Antibody swaps against a Hadarchaeum SHSP domain protein

The surface this antibody Fv covers is a patch of β-strands and adjoining loops on an SHSP domain-containing protein from Hadarchaeum. It mixes cysteines, small polar side chains and lysines. All structures and binding effects here are inferred by computation, not observed in experiments.

Target: MVKLPMVAPEICAHYHSGQRYEIHVKLPMVKKENIELSFSKKGFCIKAPRDDVVFATCYKLELPVDTNRIKTKYYDVEGLLEIIAPLLKPVKTKRIPIE

Starting design: VH: QVQLVESGGGLIQPGGSLRLSCAASGFKIRDSFMSWVRQAPGKGLEWVSVILPFDLIFYADSVKGRFTISRDNSKNTLYLQMNSLRAEDTAVYYCARGDFDTFGLDYWGQGTLVTVSS VL: QSALTQPPSASGSPGQSVTISCTGTSSDTGLYNAVSWYQQHPGKAPKLMIYEASERASGVPDRFSGSKSGNTASLTVSGLQAEDEADYYCSSFNYQTQQYVFGGGTKLTVL

A model of the two together, with the target as the first chain:
């Protein structure tokens, strides 16, 4: 039996106005039911087997999130997992002078 | 109460094999970063291997291809299979728990000594 | 060789402050890496003192503090006591490679 290679999926994380992360994980041709996702306050791990490879990685978040309010949606045609992770504490903004 | 207890160390000739065990209690090993870290006599700490959630596994270059980390979630036990042992593998081997929130190794076992000598 | 550089030794008198440095590349000690500090007494397992560069582990006295600036992390021990005599290791977790690395260690002597 041939063991499938592990490949890190492409991940884009967008930080919105001190309120939340919007995270996109590209999982082309992965079936929704094969996606395993585990969150902590400062990161997540994902495993998503496909016929030829296993997408797997752990991803660190800089700011802690509220794991009780994480929402996900999988777009199976695009092979795109969208994760919305609100921050545990909203970040205060600070005016930074230009030098 | 978190405890980690290593066992399986001993004296082995170069080229031999040993399997180390680390019995965990007070937490579920499946949900943690679990590492092996070694320390040669009189030397510093050297990371050996980690197993992450979903069995994502990484090795130090010095042991890649010779050592295999694994775990048995039903026994809550971490393993390190060491093959093709060399004199430079002589060390105290610790298992250690990390978590995703801190990335620090917050609990360590007492260590088990592996001596590789003719 | 280790990607994290520590001085091999440091010393101070009781009541003084001592700072131990840990210097690496941006991938090891930069904004993206988790830096930790460990204390190890002879014959004992290491004990986590500081995680995420500056957070104290549970039960660690507040005279132990950590900081990071650029590619250098620092452990400061204030109010130095005899029991602080030990080896100190920094470490970093590189989340891109998902590997730990340790510094070479610093032997702290209390004079």
């Amino acid at each position: 039996m041939v063991k499938l290679p592990m490949v890190a999926p492409e991940i884009c994380a967008h930080y919105h106005s001190g309120q939340r992360y919007e995270i996109h994980v590209k999982l082309p041709m992965v079936k929704k039911e094969n996606i395993e996702l585990s969150f902590s306050k400062k990161g997540f791990c994902i495993k998503a087997p496909r016929d030829d490879v296993v997408f797997a990685t752990c991803y660190k978040l800089e700011l802690p999130v509220d794991t009780n309010r994480i929402k996900t949606k999988y777009y199976d045609v695009e092979g795109l997992l969208e994760i919305i992770a609100p921050l545990l504490k909203p970040v205060k903004t600070k005016r930074i002078p230009i030098e | 109460q978190v405890q980690l207890v290593e066992s399986g160390g001993g004296l082995i000739q170069p080229g031999g094999s040993l399997r180390l065990s680390c019995a965990a209690s007070g937490f579920k090993i499946r949900d943690s970063f679990m590492s092996w870290v070694r320390q040669a006599p009189g030397k510093g700490l050297e990371w050996v291997s980690v197993i992450l959630p979903f069995d994502l596994i990484f090795y130090a270059d010095s042991v890649k291809g010779r050592f295999t980390i694994s775990r048995d979630n039903s026994k809550n036990t971490l393993y390190l299979q060491m093959n093709s042992l060399r004199a430079e593998d002589t060390a105290v081997y610790y298992c250690a728990r990390g978590d995703f929130d801190t990335f620090g190794l917050d609990y360590w076992g007492q260590g088990t000594l592996v001596t590789v000598s003719s | 060789q280790s990607a994290l550089t520590q001085p091999p030794s440091a010393s101070g008198s009781p009541g003084q402050s001592v700072t131990i440095s840990c210097t690496g590349t941006s991938s090891d000690t930069g904004l993206y890496n988790a830096v930790s500090w460990y204390q190890q007494h002879p014959g004992k397992a290491p004990k986590l003192m500081i995680y995420e560069a500056s957070e104290r582990a549970s039960g660690v006295p507040d005279r132990f503090s950590g900081s990071k600036s650029g590619n250098t992390a620092s452990l400061t021990v204030s109010g130095l006591q005899a029991e602080d005599e030990a080896d100190y290791y920094c470490s970093s977790f590189n989340y891109q490679t998902q590997q730990y690395v340790f510094g070479g260690g610093t032997k702290l002597t209390v004079l």

Numbering is sequential along each chain. Binder residues are marked VH or VL, and unmarked residues belong to the target. Each round makes one swap in the reference, the best design so far.

Round 1. Problem: VH L52, in CDR-H2, rests against C58. Can I order VH L52I without worrying about losing binding? Solution: No, binding is predicted to drop, so leucine stays. Isoleucine still reaches C58, but VH F100 loses touch with it. Branching nearer the backbone may crowd the packing around this cysteine.

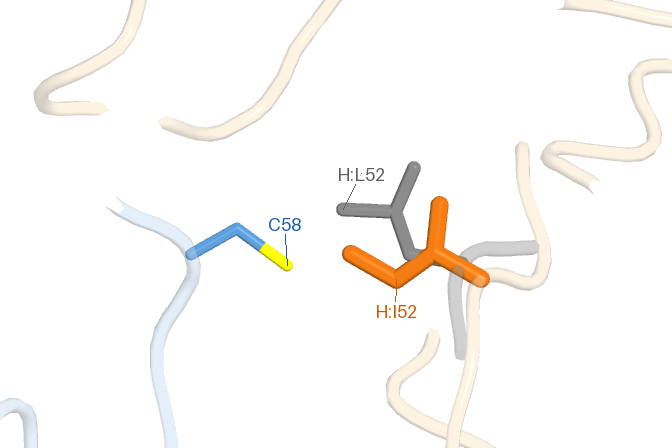
VH L52I beside C58, with the old side chain gray, the new one orange and the target blue. These views use one predicted model apiece and draw its polar contacts as dashes; the text goes by what most predictions agree on, which may be fewer bonds.

Round 2. Problem: VH L56, in CDR-H2, lies against M6, A56 and T57. Does the VH L56I variant hold onto the target as well as before? Solution: Yes, and even better by prediction, so it becomes the reference. Isoleucine keeps the same partners and VH F58 gains M6, though VL E52 stops pressing against K42. The new shape may settle the loop against the methionine.

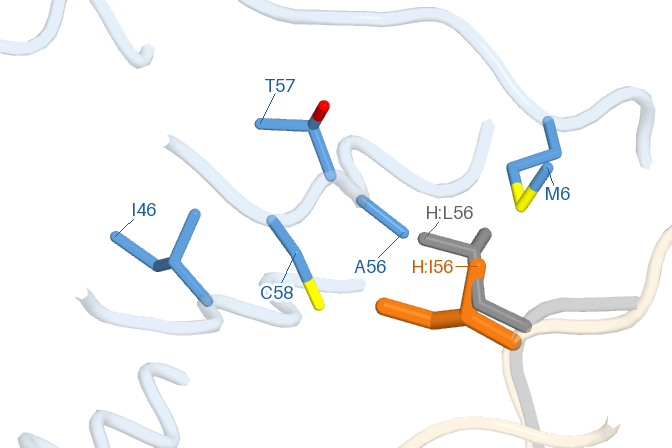
VH L56I with M6, I46, A56, T57 and C58.

Round 3. Problem: VH F100, in CDR-H3, spreads over S40, G43, F44, C45 and C58. Does the VH F100H variant bind more tightly than the reference? Solution: No, about as tightly in the model, and the reference stands. Histidine touches only S40, and VH F58 leaves M6. The phenyl ring's broad contact apparently brings little net benefit.

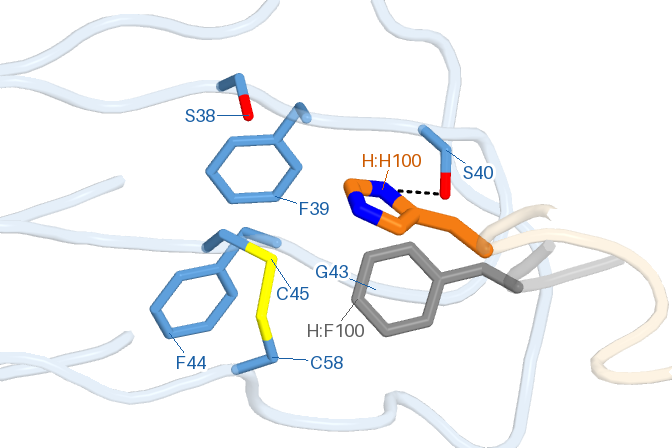
VH F100H with S40, G43, F44, C45 and C58.

Round 4. Problem: VH F58, in CDR-H2, leans on M6. Relative to the reference, is VH F58H a tighter or a looser binder? Solution: Neither; predicted affinity roughly matches, and the swap is not kept. Histidine finds no lasting partner, and the backbone of VH F54 loses its hydrogen bond to K47. Both lost contacts seem dispensable here.

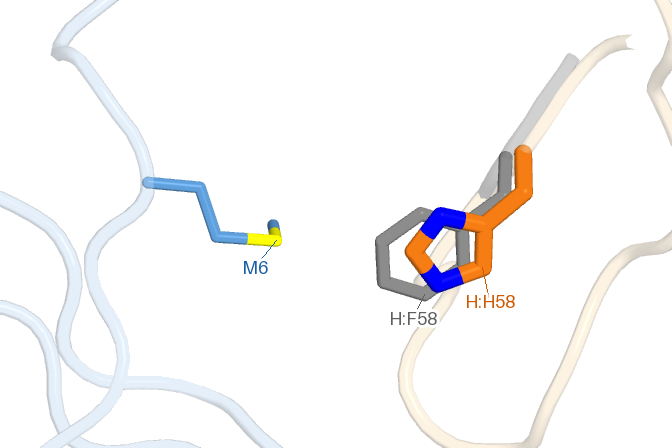
VH F58H near M6.

Round 5. Problem: VL Y95, in CDR-L3, lies along K60. Assume VL Y95V is introduced. Is binding predicted to drop? Solution: No, it is predicted to stay level, and the reference is unchanged. Valine makes no stable contact, and VL Q98 stops pressing on C58. Meanwhile VH F33 meets C45 and the VH D101 backbone bonds to K60, perhaps offsetting the losses.

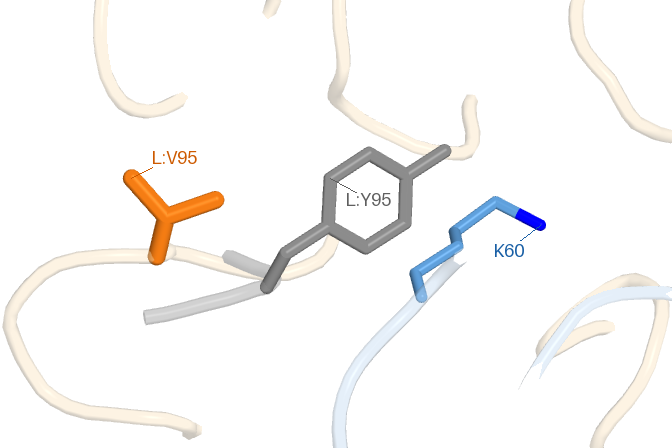
VL Y95V near K60.

Round 6. Problem: The reference still has VL Y95 against K60. Is the VL Y95F variant a stronger binder? Solution: No, it is expected to bind about as well and is set aside. Phenylalanine keeps the K60 contact, suggesting that the tyrosine hydroxyl adds little.

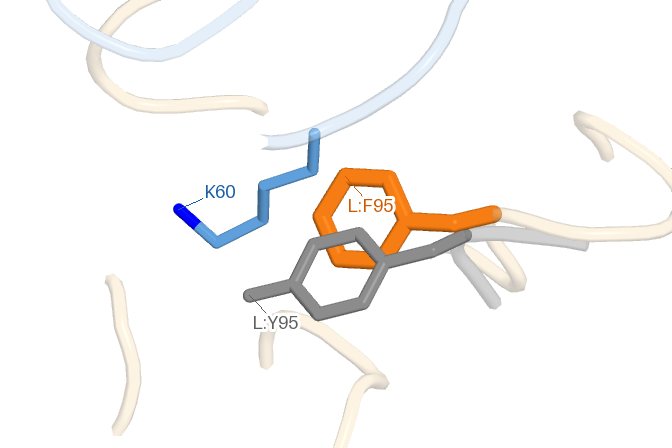
VL Y95F beside K60.

Round 7. Problem: VL Y32, in CDR-L1, only grazes E62. Can I order VL Y32H without risking binding? Solution: Yes, predicted binding holds steady, though the reference stays. Histidine has no persistent target contact, and this fringe position probably has little to lose.

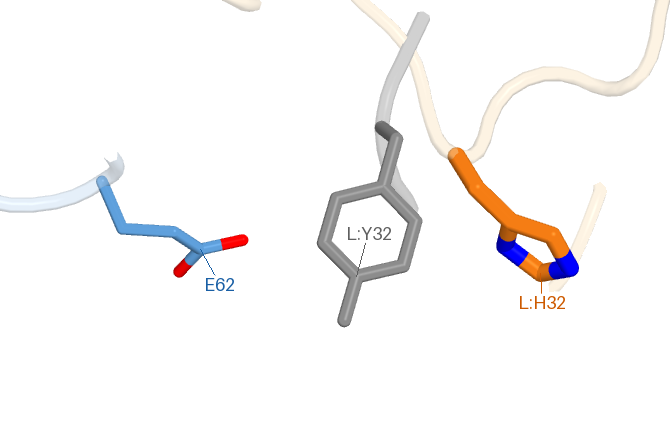
VL Y32H near E62.

Round 8. Problem: VL Y95 lays its ring against K60. Does the VL Y95Q variant hold on as well as before? Solution: Yes, and it is predicted to hold better, making it the reference. Glutamine touches Y59 and hydrogen-bonds to the K60 backbone. VH I56 trades M6 for K47, and VH F100 leaves C58. The VH F33 and VH D101 gains seen with valine return, so the likelier advantage is the amide, which bonds to the strand as valine and the rings do not.

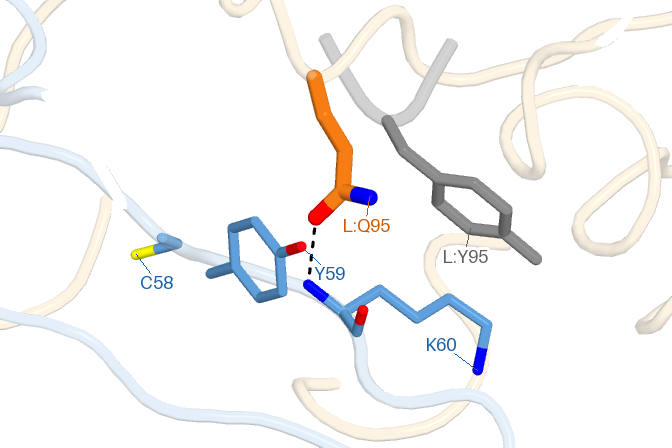
VL Y95Q with C58, Y59 and K60.

Round 9. Problem: VH P53, in CDR-H2, sits against C45. Does the VH P53F variant bind more tightly than the reference? Solution: No, less tightly by prediction, so proline remains. Phenylalanine still meets C45 and VL E52 regains its close contact with K42, so the contacts do not explain the drop. Proline's compact, rigid ring may help shape the loop.

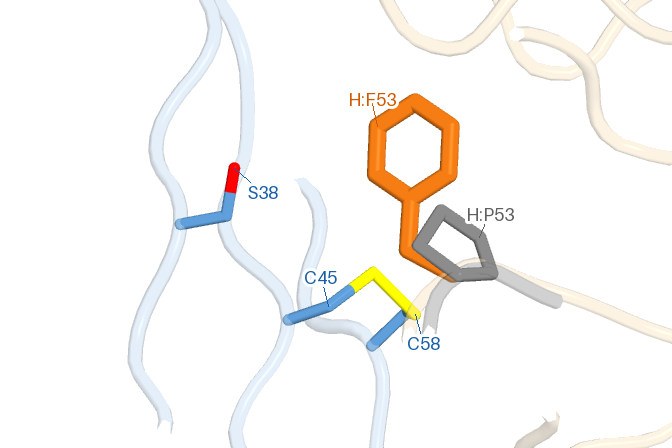
VH P53F with S38, C45 and C58.

Round 10. Problem: VH D101, in CDR-H3, hydrogen-bonds to S40 and the K42 backbone, while its own backbone bonds to K60. Is VH D101W a tighter or a looser binder than the reference? Solution: Far looser in the model, and it is discarded. Tryptophan covers S40, K42, G43 and F44 but makes none of those bonds, and neighboring contacts shift. This loop seems to need a small hydrogen-bond acceptor, for which bulk is no substitute.

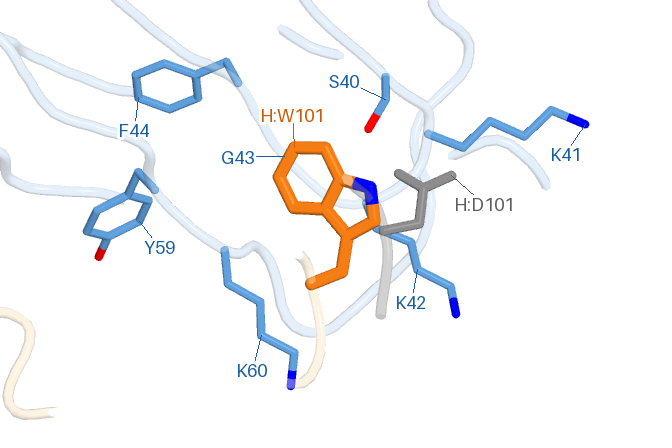
VH D101W with S40, K41, K42, G43, F44, Y59 and K60.

Round 11. Problem: VL Q98, in CDR-L3, nestles against T57 and hydrogen-bonds to it and to the C58 backbone. Assume VL Q98Y is introduced. Is binding predicted to drop? Solution: Yes, it is predicted to drop, so glutamine stays. Tyrosine bonds to the backbone of C58 and Y59 but gives up T57. Despite some new contacts elsewhere, VH F33 loses C45 and C58, and VH F54 loses its bond to K47. The larger ring may nudge VH out of place.

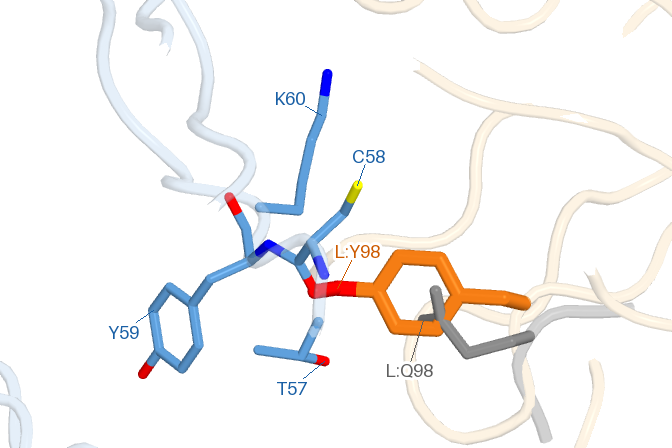
VL Q98Y with T57, C58, Y59 and K60, the old binder overlaid on the new pose.

Round 12. Problem: VH F54, in CDR-H2, covers E36, L37, S38, C45 and K47, and its backbone bonds to K47. Is the VH F54D variant a stronger binder? Solution: No, it is predicted to be much weaker and is dropped. Aspartate retains only the backbone bond, while VH F33 and VH P53 lose C45 and VH I56 loses K47. The ring probably anchors this region, and a short carboxylate near E36 may add repulsion.

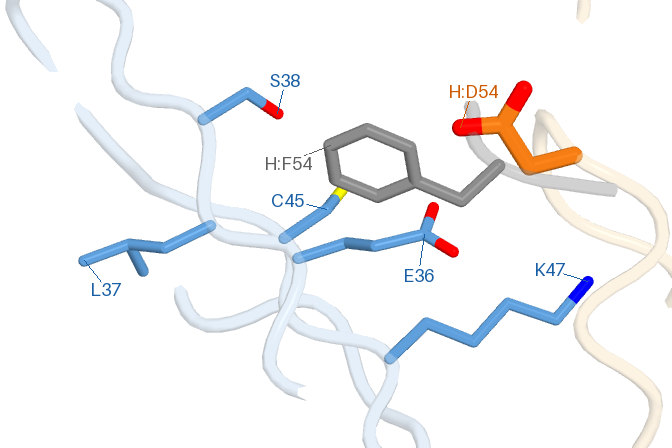
VH F54D with E36, L37, S38, C45 and K47.

Round 13. Problem: VH F100 now contacts F39, S40, G43, F44 and C45. Can I order VH F100S without worrying about losing binding? Solution: Yes, binding is predicted to improve, and this becomes the reference. Serine sheds the ring's contacts but bonds to S40 through its own backbone. VH I56 regains M6, and VL Q95 bonds to the C58 backbone. A small residue may let CDR-H3 settle in a way that histidine, still a ring, does not.

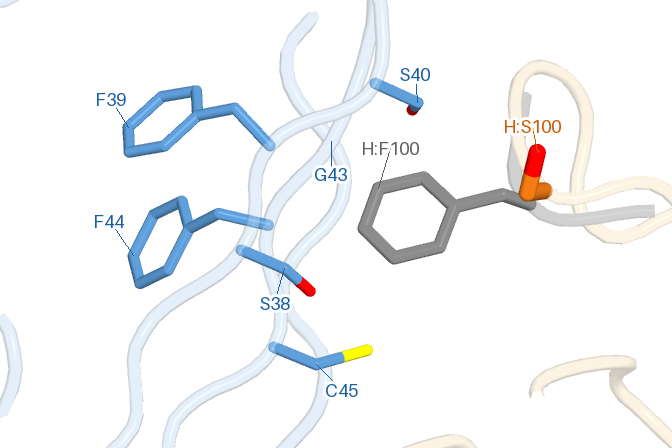
VH F100S with S38, F39, S40, G43, F44 and C45.

Round 14. Problem: VH T102, in CDR-H3, just brushes K60. Does the VH T102E variant hold on as well as before? Solution: No, its predicted hold is far weaker, so threonine stays. Glutamate also only skims K60, forming no salt bridge. VH S100 bonds to S40 by side chain instead of backbone, VH F103 leaves Y59, and VL Q95 loses the C58 backbone. Threonine may support the loop shape that these contacts need.

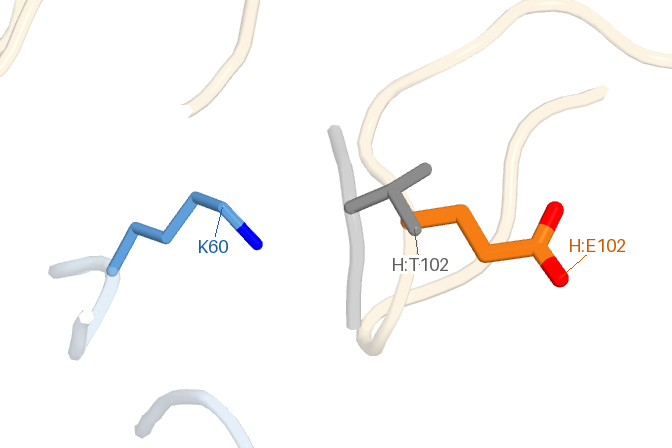
VH T102E near K60.

Round 15. Problem: VH I57, in CDR-H2, makes only glancing contact with M6. Does the VH I57L variant bind more tightly than the reference? Solution: No, computed binding is about the same, and the reference stands. Leucine is equally marginal against M6, so branching probably matters little here.

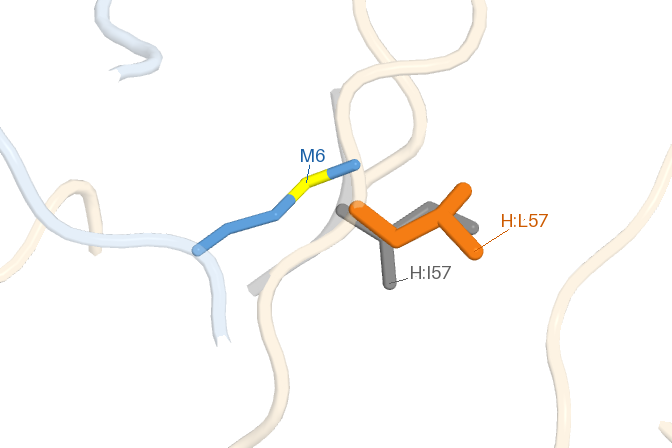
VH I57L near M6.

The best design carries VH L56I, VL Y95Q and VH F100S. It is predicted to bind far better than the start, with a confidently modelled interface.

Final design: VH: QVQLVESGGGLIQPGGSLRLSCAASGFKIRDSFMSWVRQAPGKGLEWVSVILPFDIIFYADSVKGRFTISRDNSKNTLYLQMNSLRAEDTAVYYCARGDSDTFGLDYWGQGTLVTVSS VL: QSALTQPPSASGSPGQSVTISCTGTSSDTGLYNAVSWYQQHPGKAPKLMIYEASERASGVPDRFSGSKSGNTASLTVSGLQAEDEADYYCSSFNQQTQQYVFGGGTKLTVL

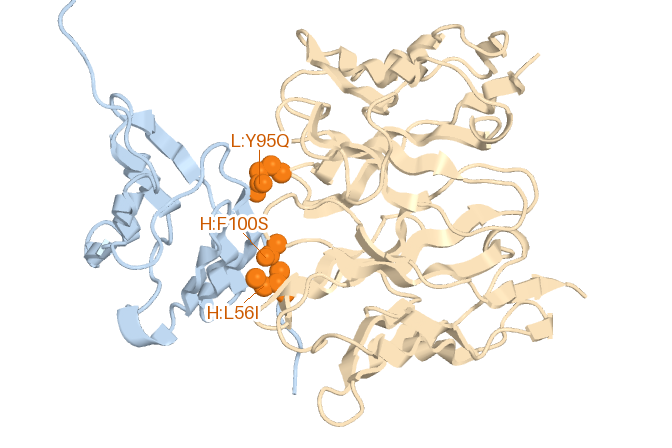
The final complex, with the target pale blue, the binder pale orange and the changed side chains as orange spheres.

What does this target want from a binder? The predictions favor nonpolar cover around C45 and C58: an aromatic ring at VH 54, leucine at VH 52 and proline at VH 53, with isoleucine at VH 56 toward M6 and A56. Around that core they favor hydrogen bonds. Aspartate at VH 101 and a small serine at VH 100 engage S40 and the adjoining loop, while glutamines at VL 95 and VL 98 grip the strand from T57 to K60. VH F33, VH F103 and the salt bridges from VL E52 to K42 and K60 also contribute contacts, but are untested.

VH 57, VH 58 and VL 32 tolerate the swaps tried. The predictions argue against β-branching at VH 52, large rings at VH 53, VH 101 or VL 98, and acidic side chains at VH 54 or VH 102, even with a lysine close by.